# Fitting a minibinder to a Sphingomonas DUF3617 protein

How can a helical binder fit a surface rich in methionine? The site on this DUF3617 domain-containing protein from Sphingomonas spans strands, helices and loops, with polar groups scattered among flexible, oily side chains. A binder must cover that oily surface without crowding it or burying unpaired charges.

Target sequence: MMMRRCAAAAALCLSLAACGSKPTVDETNASVEDVSQAVREASGEEGLLRPGKWQSSVTIEKMSVPGMPPEAAERMQSAMQQPRTAEACLTEEQAKEPGANFFAGNDNCRYDHFRMKGGKIDAQMRCASGAATQVMKMAGTYSSTSYDMRMESDTTGGEAGQAMTMTMRVESRRTGDCDEKAS

Starting binder, 65 residues with two helices: MKKFFGLFGFLKELKEDMREILKKILEDYKKKKKDDDDDDKIEKIFKFIIKTFDNFMDQFFNIFA

Every structure and binding effect here is computed, and none is measured. Each variant is built on the current lead, initially the starting binder, and compared with it. Mutations always belong to the binder.

## 1. N62L and A65L

Problem: Are N62L and A65L predicted to strengthen binding?

Solution: No, predicted binding stays about the same, and neither is kept. In helix 2, binder N62 only grazes target V32 and S36, whereas leucine rests against target F102 and F103. Terminal position 65 remains peripheral with either side chain. The added hydrophobic contact brings no evident benefit.

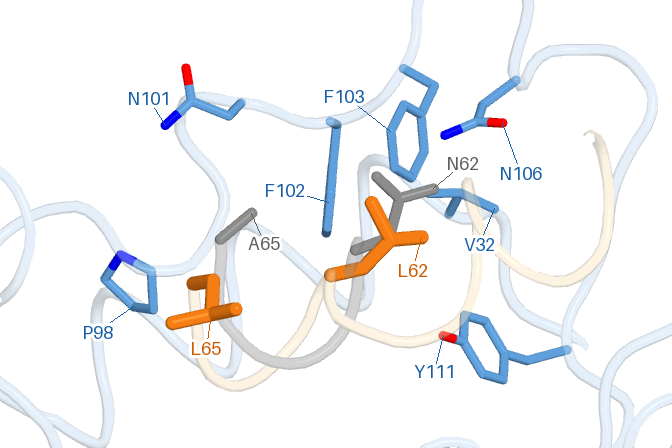
N62L and A65L near target V32, P98, F102 and F103, with old side chains gray, new ones orange and target residues blue. In every panel, a dashed line is a polar contact in that particular model; the description keeps to bonds found in a majority of the models.

## 2. F5D

Problem: Is complex formation favoured or disfavoured by F5D in the model?

Solution: Neither, so the lead stands. Binder F5, in the loop before helix 1, merely brushes target C89 and Q94, and aspartate still brushes Q94. A ring so little engaged probably has little to lose.

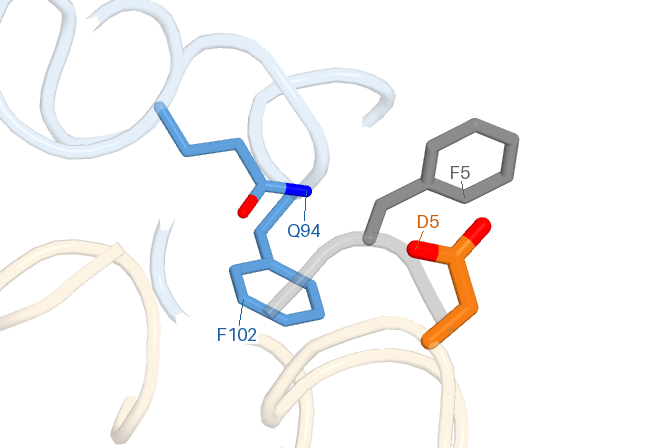
F5D with target Q94 and F102.

## 3. F5E and A65S

Problem: Do F5E and A65S push predicted affinity up or down?

Solution: Neither direction, it seems, and both are dropped. The glutamate forms a salt bridge with target K181, and binder K3 forms another with target D179. Serine, like alanine, only skims the target loop around A100. These peripheral charge pairs may gain little over contact with water.

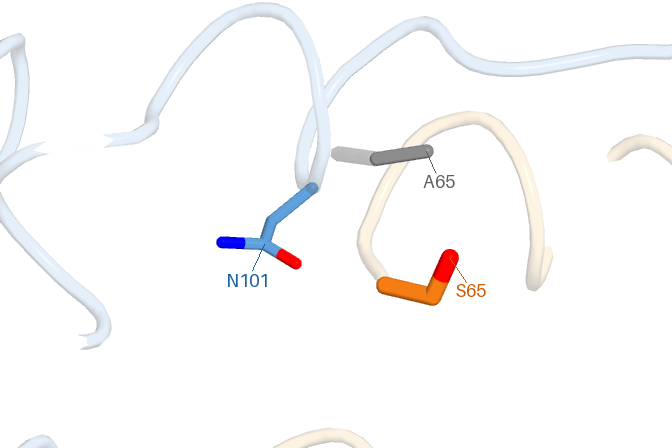
A65S beside target N101, with the old binder laid onto the new pose.

## 4. F60I

Problem: Is the predicted effect of F60I beneficial, detrimental or neutral?

Solution: Beneficial, and this variant becomes the current lead. In helix 2, binder F60 lies against target Y147, M149, M151 and V170, while isoleucine sits against M151 and M168. The pose shifts: binder N62 gains a hydrogen bond to target N106, and binder I63 a backbone one with target F103, although binder T52 loses its bond to target Q134. The smaller hydrophobic side chain may let the helix settle better against the strands.

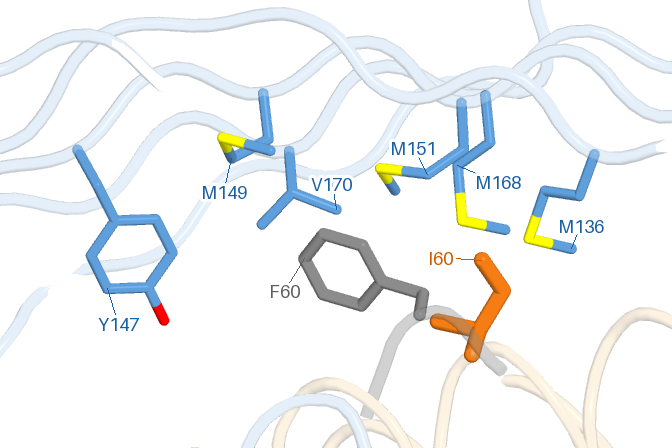
F60I among target Y147, M149, M151, M168 and V170.

## 5. D28E and Y29L

Problem: Do D28E and Y29L leave predicted binding unchanged?

Solution: Yes, essentially, and neither is adopted. Both lie in helix 1. Glutamate preserves the aspartate's salt bridge with target R75, and leucine takes over the tyrosine's contacts with target P69 and A72. Similar interactions plausibly explain the similar result.

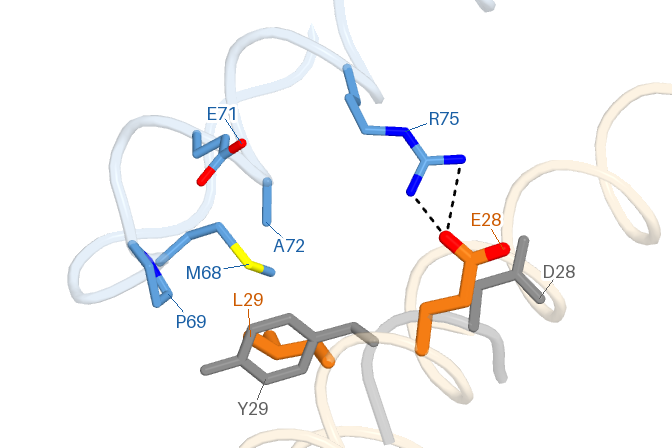
D28E and Y29L near target P69, A72 and R75.

## 6. F48I and Q59V

Problem: Should F48I and Q59V strengthen binding, according to the model?

Solution: No, predicted binding is about level, so the lead stays. In helix 2, isoleucine keeps target Q162 and M164 but gives up the ring's reach to T155, G158 and A163. Valine exchanges target N106 and M136 for M125, M138 and M151, and the pose shifts. Gains and losses might cancel, but this pairing cannot show that.

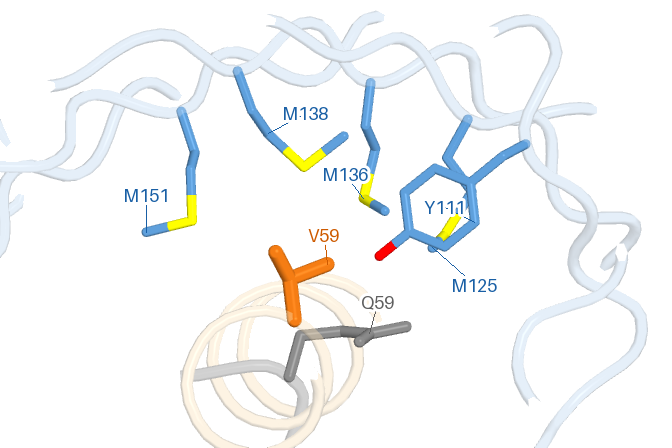
Q59V near target M125, M136, M138 and M151, with the old binder laid onto the new pose.

## 7. L22V and L26F

Problem: Do L22V and L26F favour or disfavour the modelled complex?

Solution: Neither, and both are set aside. The two helix 1 leucines touch target M76. Valine retains that contact, while phenylalanine finds no stable partner on the target. This patch seems to tolerate some reshaping.

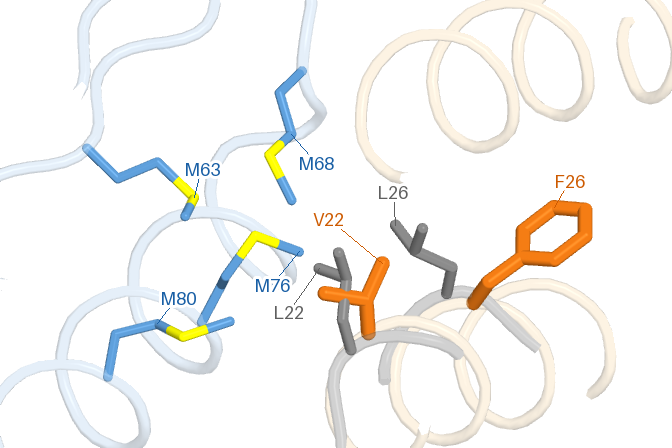
L22V and L26F near target M68, M76 and M80.

## 8. T52S and N62G

Problem: Which way do T52S and N62G move expected affinity?

Solution: Down, so the lead is retained. Serine keeps the threonine's contacts with target T155 and M164. Glycine loses the asparagine's hydrogen bond to target N106 and its contact with G105, and neighbouring binder I63 loses its backbone bond with target F103. Glycine may loosen the end of helix 2, though the serine could also contribute.

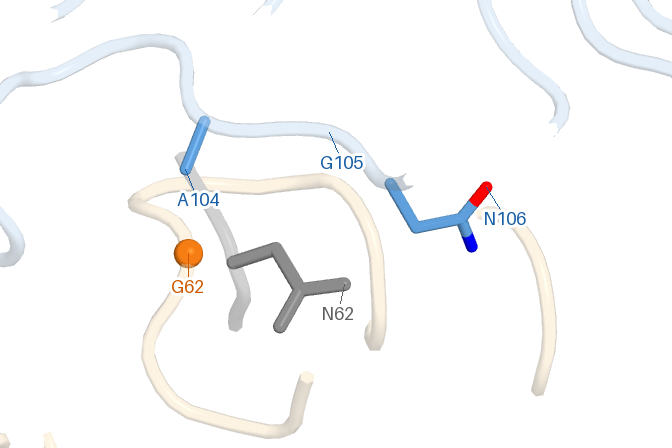
N62G beside target A104, G105 and N106.

## 9. F5L and D17H

Problem: Which label suits the prediction for F5L and D17H: beneficial, detrimental or neutral?

Solution: Neutral, and neither is carried forward. Leucine, like phenylalanine, only grazes target Q94. In helix 1, histidine replaces the aspartate's salt bridge to target R84 with a glancing contact, which suggests that this bridge is dispensable.

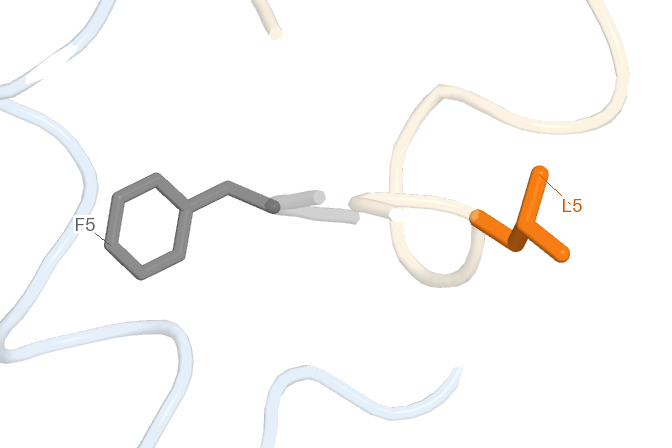
F5L, with the old binder laid onto the new pose and no target residue close enough to draw.

## 10. I45L and F56M

Problem: Does predicted binding stay the same with I45L and F56M?

Solution: No, it goes up, and both enter the current lead. In helix 2, binder I45 only skims the target loops, whereas leucine settles against target G67, M68 and Q162. Methionine keeps the phenylalanine's contacts with target S153, M166 and M168, trading M136 for M151, and the pose shifts. Leucine's different branching and methionine's flexibility may both improve the fit, but their shares are unknown.

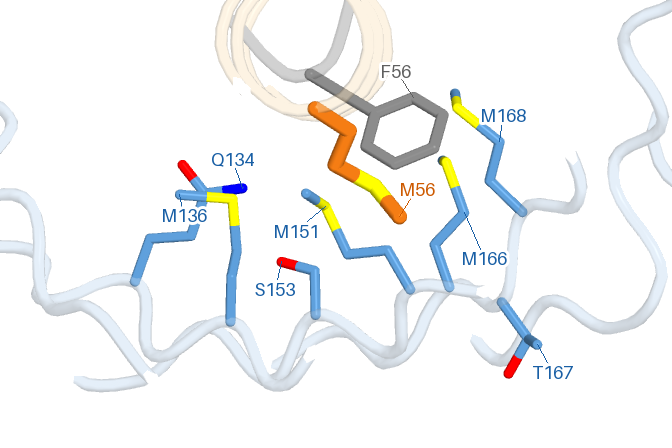
F56M among target M136, M151, S153, M166 and M168, with the old binder laid onto the new pose.

## 11. Y29M and I49M

Problem: Do Y29M and I49M make predicted binding stronger?

Solution: No, it gets far weaker, and both are discarded. Position 29 moves from target P69 to A72. At 49, in helix 2, methionine keeps target M76 and M164 but swaps V65 for M63. Binder F61 also loses target V170. Isoleucine's compact shape may matter, but these modest changes do not explain so large a drop, and neither mutation is isolated.

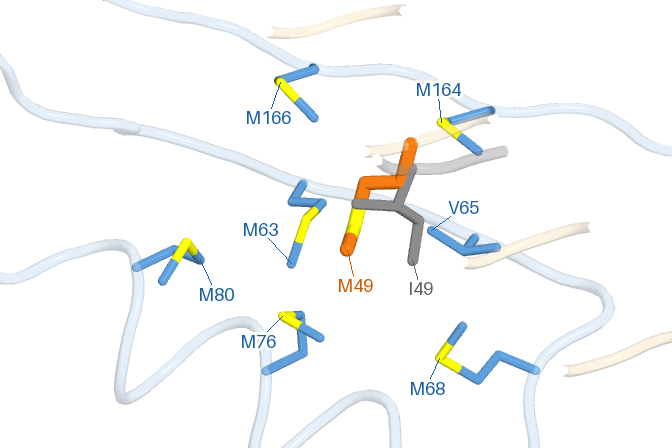
I49M among target M63, V65, M76 and M164.

## 12. G6A and F10L

Problem: Is complex formation predicted to be favoured or disfavoured by G6A and F10L?

Solution: Disfavoured, so the lead holds. Alanine firms up the loop glycine's faint contact with target C89. In helix 1, leucine keeps the phenylalanine's contacts with target S56, A86 and A88, exchanging Q55 for E87. Binder F61 again loses target V170. A flat ring may cover these small strand residues better, or the loop may need glycine's freedom.

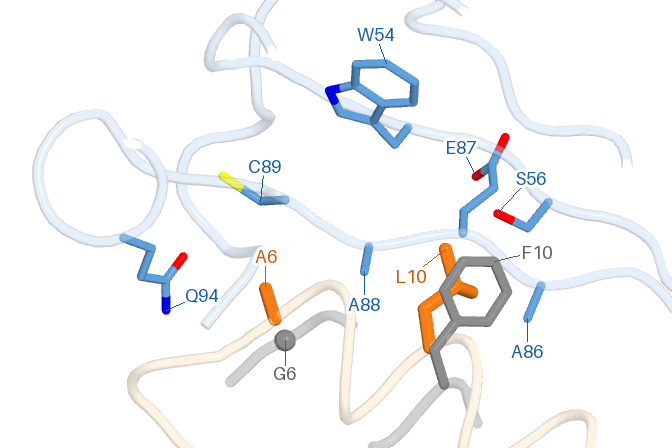
G6A and F10L near target S56, A86, E87, A88 and C89.

## 13. L7P and F48L

Problem: Would L7P and F48L send computed affinity up or down?

Solution: Down, and neither is kept. Position 7 leaves target L90 for Q94, position 48 retains target T155 and M164 but loses Q162, and binder F61 parts from target V170. Proline may distort the start of helix 1. It is the likelier culprit, since variant 6 tolerates losing the ring at 48, albeit in an earlier lead.

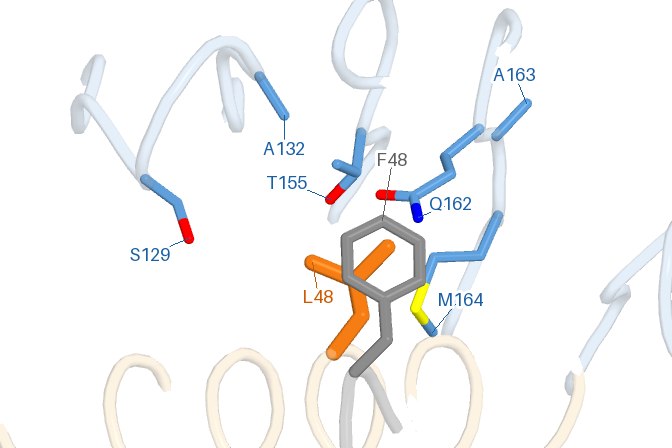
F48L near target T155, Q162 and M164.

## 14. F61N and F64M

Problem: Does the model rate F61N and F64M as beneficial, detrimental or neutral?

Solution: Detrimental, so both rings stay. Near the end of helix 2, binder F61 rests on target V170, while asparagine makes no lasting contact. Binder F64 nestles among target L48, L49, I121, Y142, Y147 and M149, of which methionine keeps only L49 and Y147. Lost hydrophobic burial probably explains the decline, though it cannot be divided between the mutations.

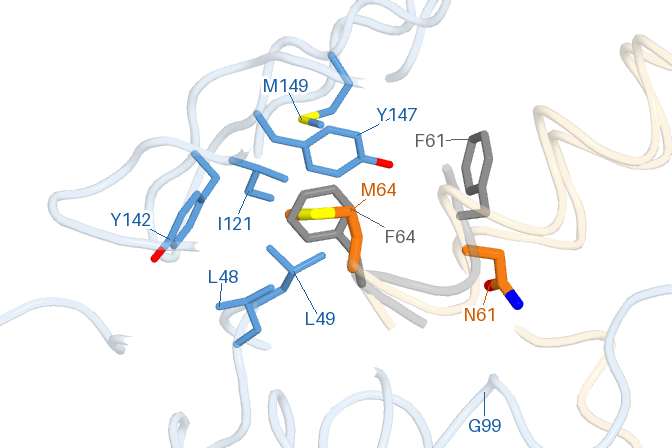
F61N and F64M near target L48, L49, I121, Y142, Y147 and M149.

## 15. I49W

Problem: Does I49W leave computed binding unchanged?

Solution: No, it goes down, and isoleucine stays. Tryptophan keeps target M76 and M164 and reaches target I60, M63, M80 and M166, yet loses target V65. Binder F61 again loses target V170. Both replacements at 49 forfeit V65, so isoleucine's shape may matter more than wider contact.

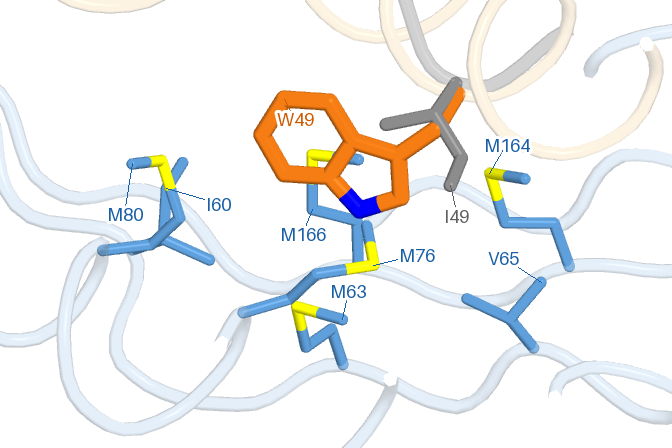
I49W among target I60, M63, V65, M76, M80, M164 and M166.

## 16. Q59V

Problem: Is Q59V alone expected to strengthen binding?

Solution: No, predicted binding stays about the same, and the lead is unchanged. Valine keeps the glutamine's contacts with target M125 and M136 and adds M138 and M151. Together with variant 6, this suggests that position 59 accepts either polar or hydrophobic chemistry.

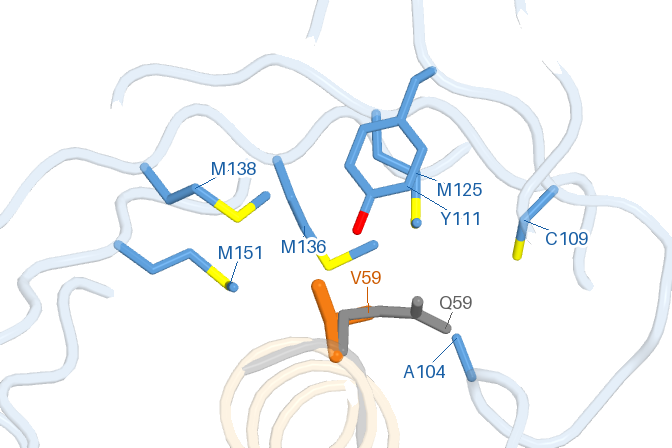
Q59V among target M125, M136, M138 and M151.

## 17. F46L and F53Y

Problem: Do F46L and F53Y favour or disfavour the predicted complex?

Solution: They favour it, and both join the current lead. In helix 2, leucine only brushes target M68 and M76, which the phenylalanine presses against. Tyrosine keeps the ring's contacts with target I60, M166 and M168 and adds V58. Binder L22 and L26 gain target M80 and M76, respectively. Less bulk at 46 may let helix 1 approach, or tyrosine may fit better; the pair does not separate these explanations.

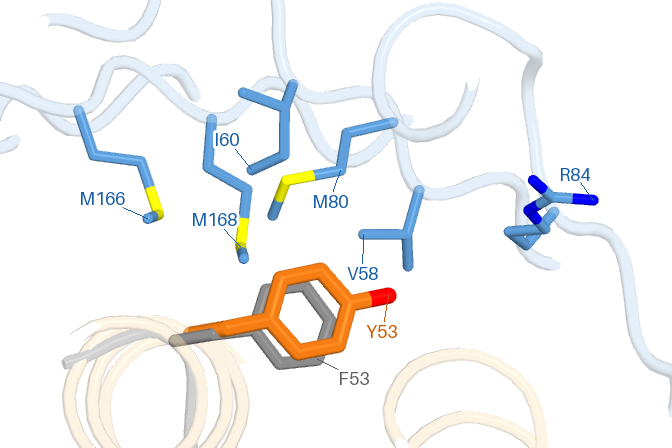
F53Y among target V58, I60, M166 and M168.

## What the target wants

The best design is variant 17, which carries I45L, F46L, F53Y, F56M and F60I. Its predicted binding is far better than that of the starting binder, and its interface is modelled with confidence.

Final sequence: MKKFFGLFGFLKELKEDMREILKKILEDYKKKKKDDDDDDKIEKLLKFIIKTYDNMMDQIFNIFA

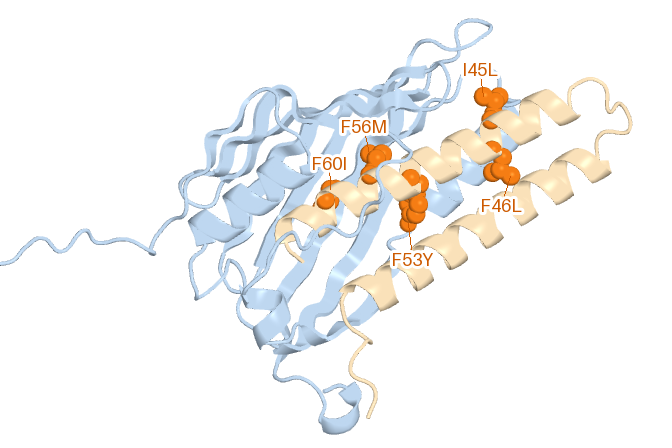
The final complex, with the target pale blue, the binder pale orange and side chains that differ from the start as orange spheres.

The predictions favour a hydrophobic helix 2 with closely matched shapes. Against the target's methionine-rich strands, they favour aromatic Y53, flexible M56 and compact I60 on the binder, followed by rings at 61 and 64, the latter enclosed by hydrophobic target residues that include Y142 and Y147. Earlier in that helix, they favour leucines at 45 and 46 and isoleucine at 49, beside target V65. Of the adopted mutations, only F60I is tested alone.

Helix 1 supplies further hydrophobic cover, with binder F10 over target S56 and A86, and binder M18, L22 and I25 along the target helix bearing M76 and M80.

The predictions argue against tryptophan at binder position 49 and, from paired mutations, against methionine there, proline at 7, glycine at 62 and replacing the rings at 10, 61 and 64. Peripheral salt bridges and extra hydrophobic contact at 59 bring no evident gain. Overall, they favour side chains that fit the site over those that simply touch more of it.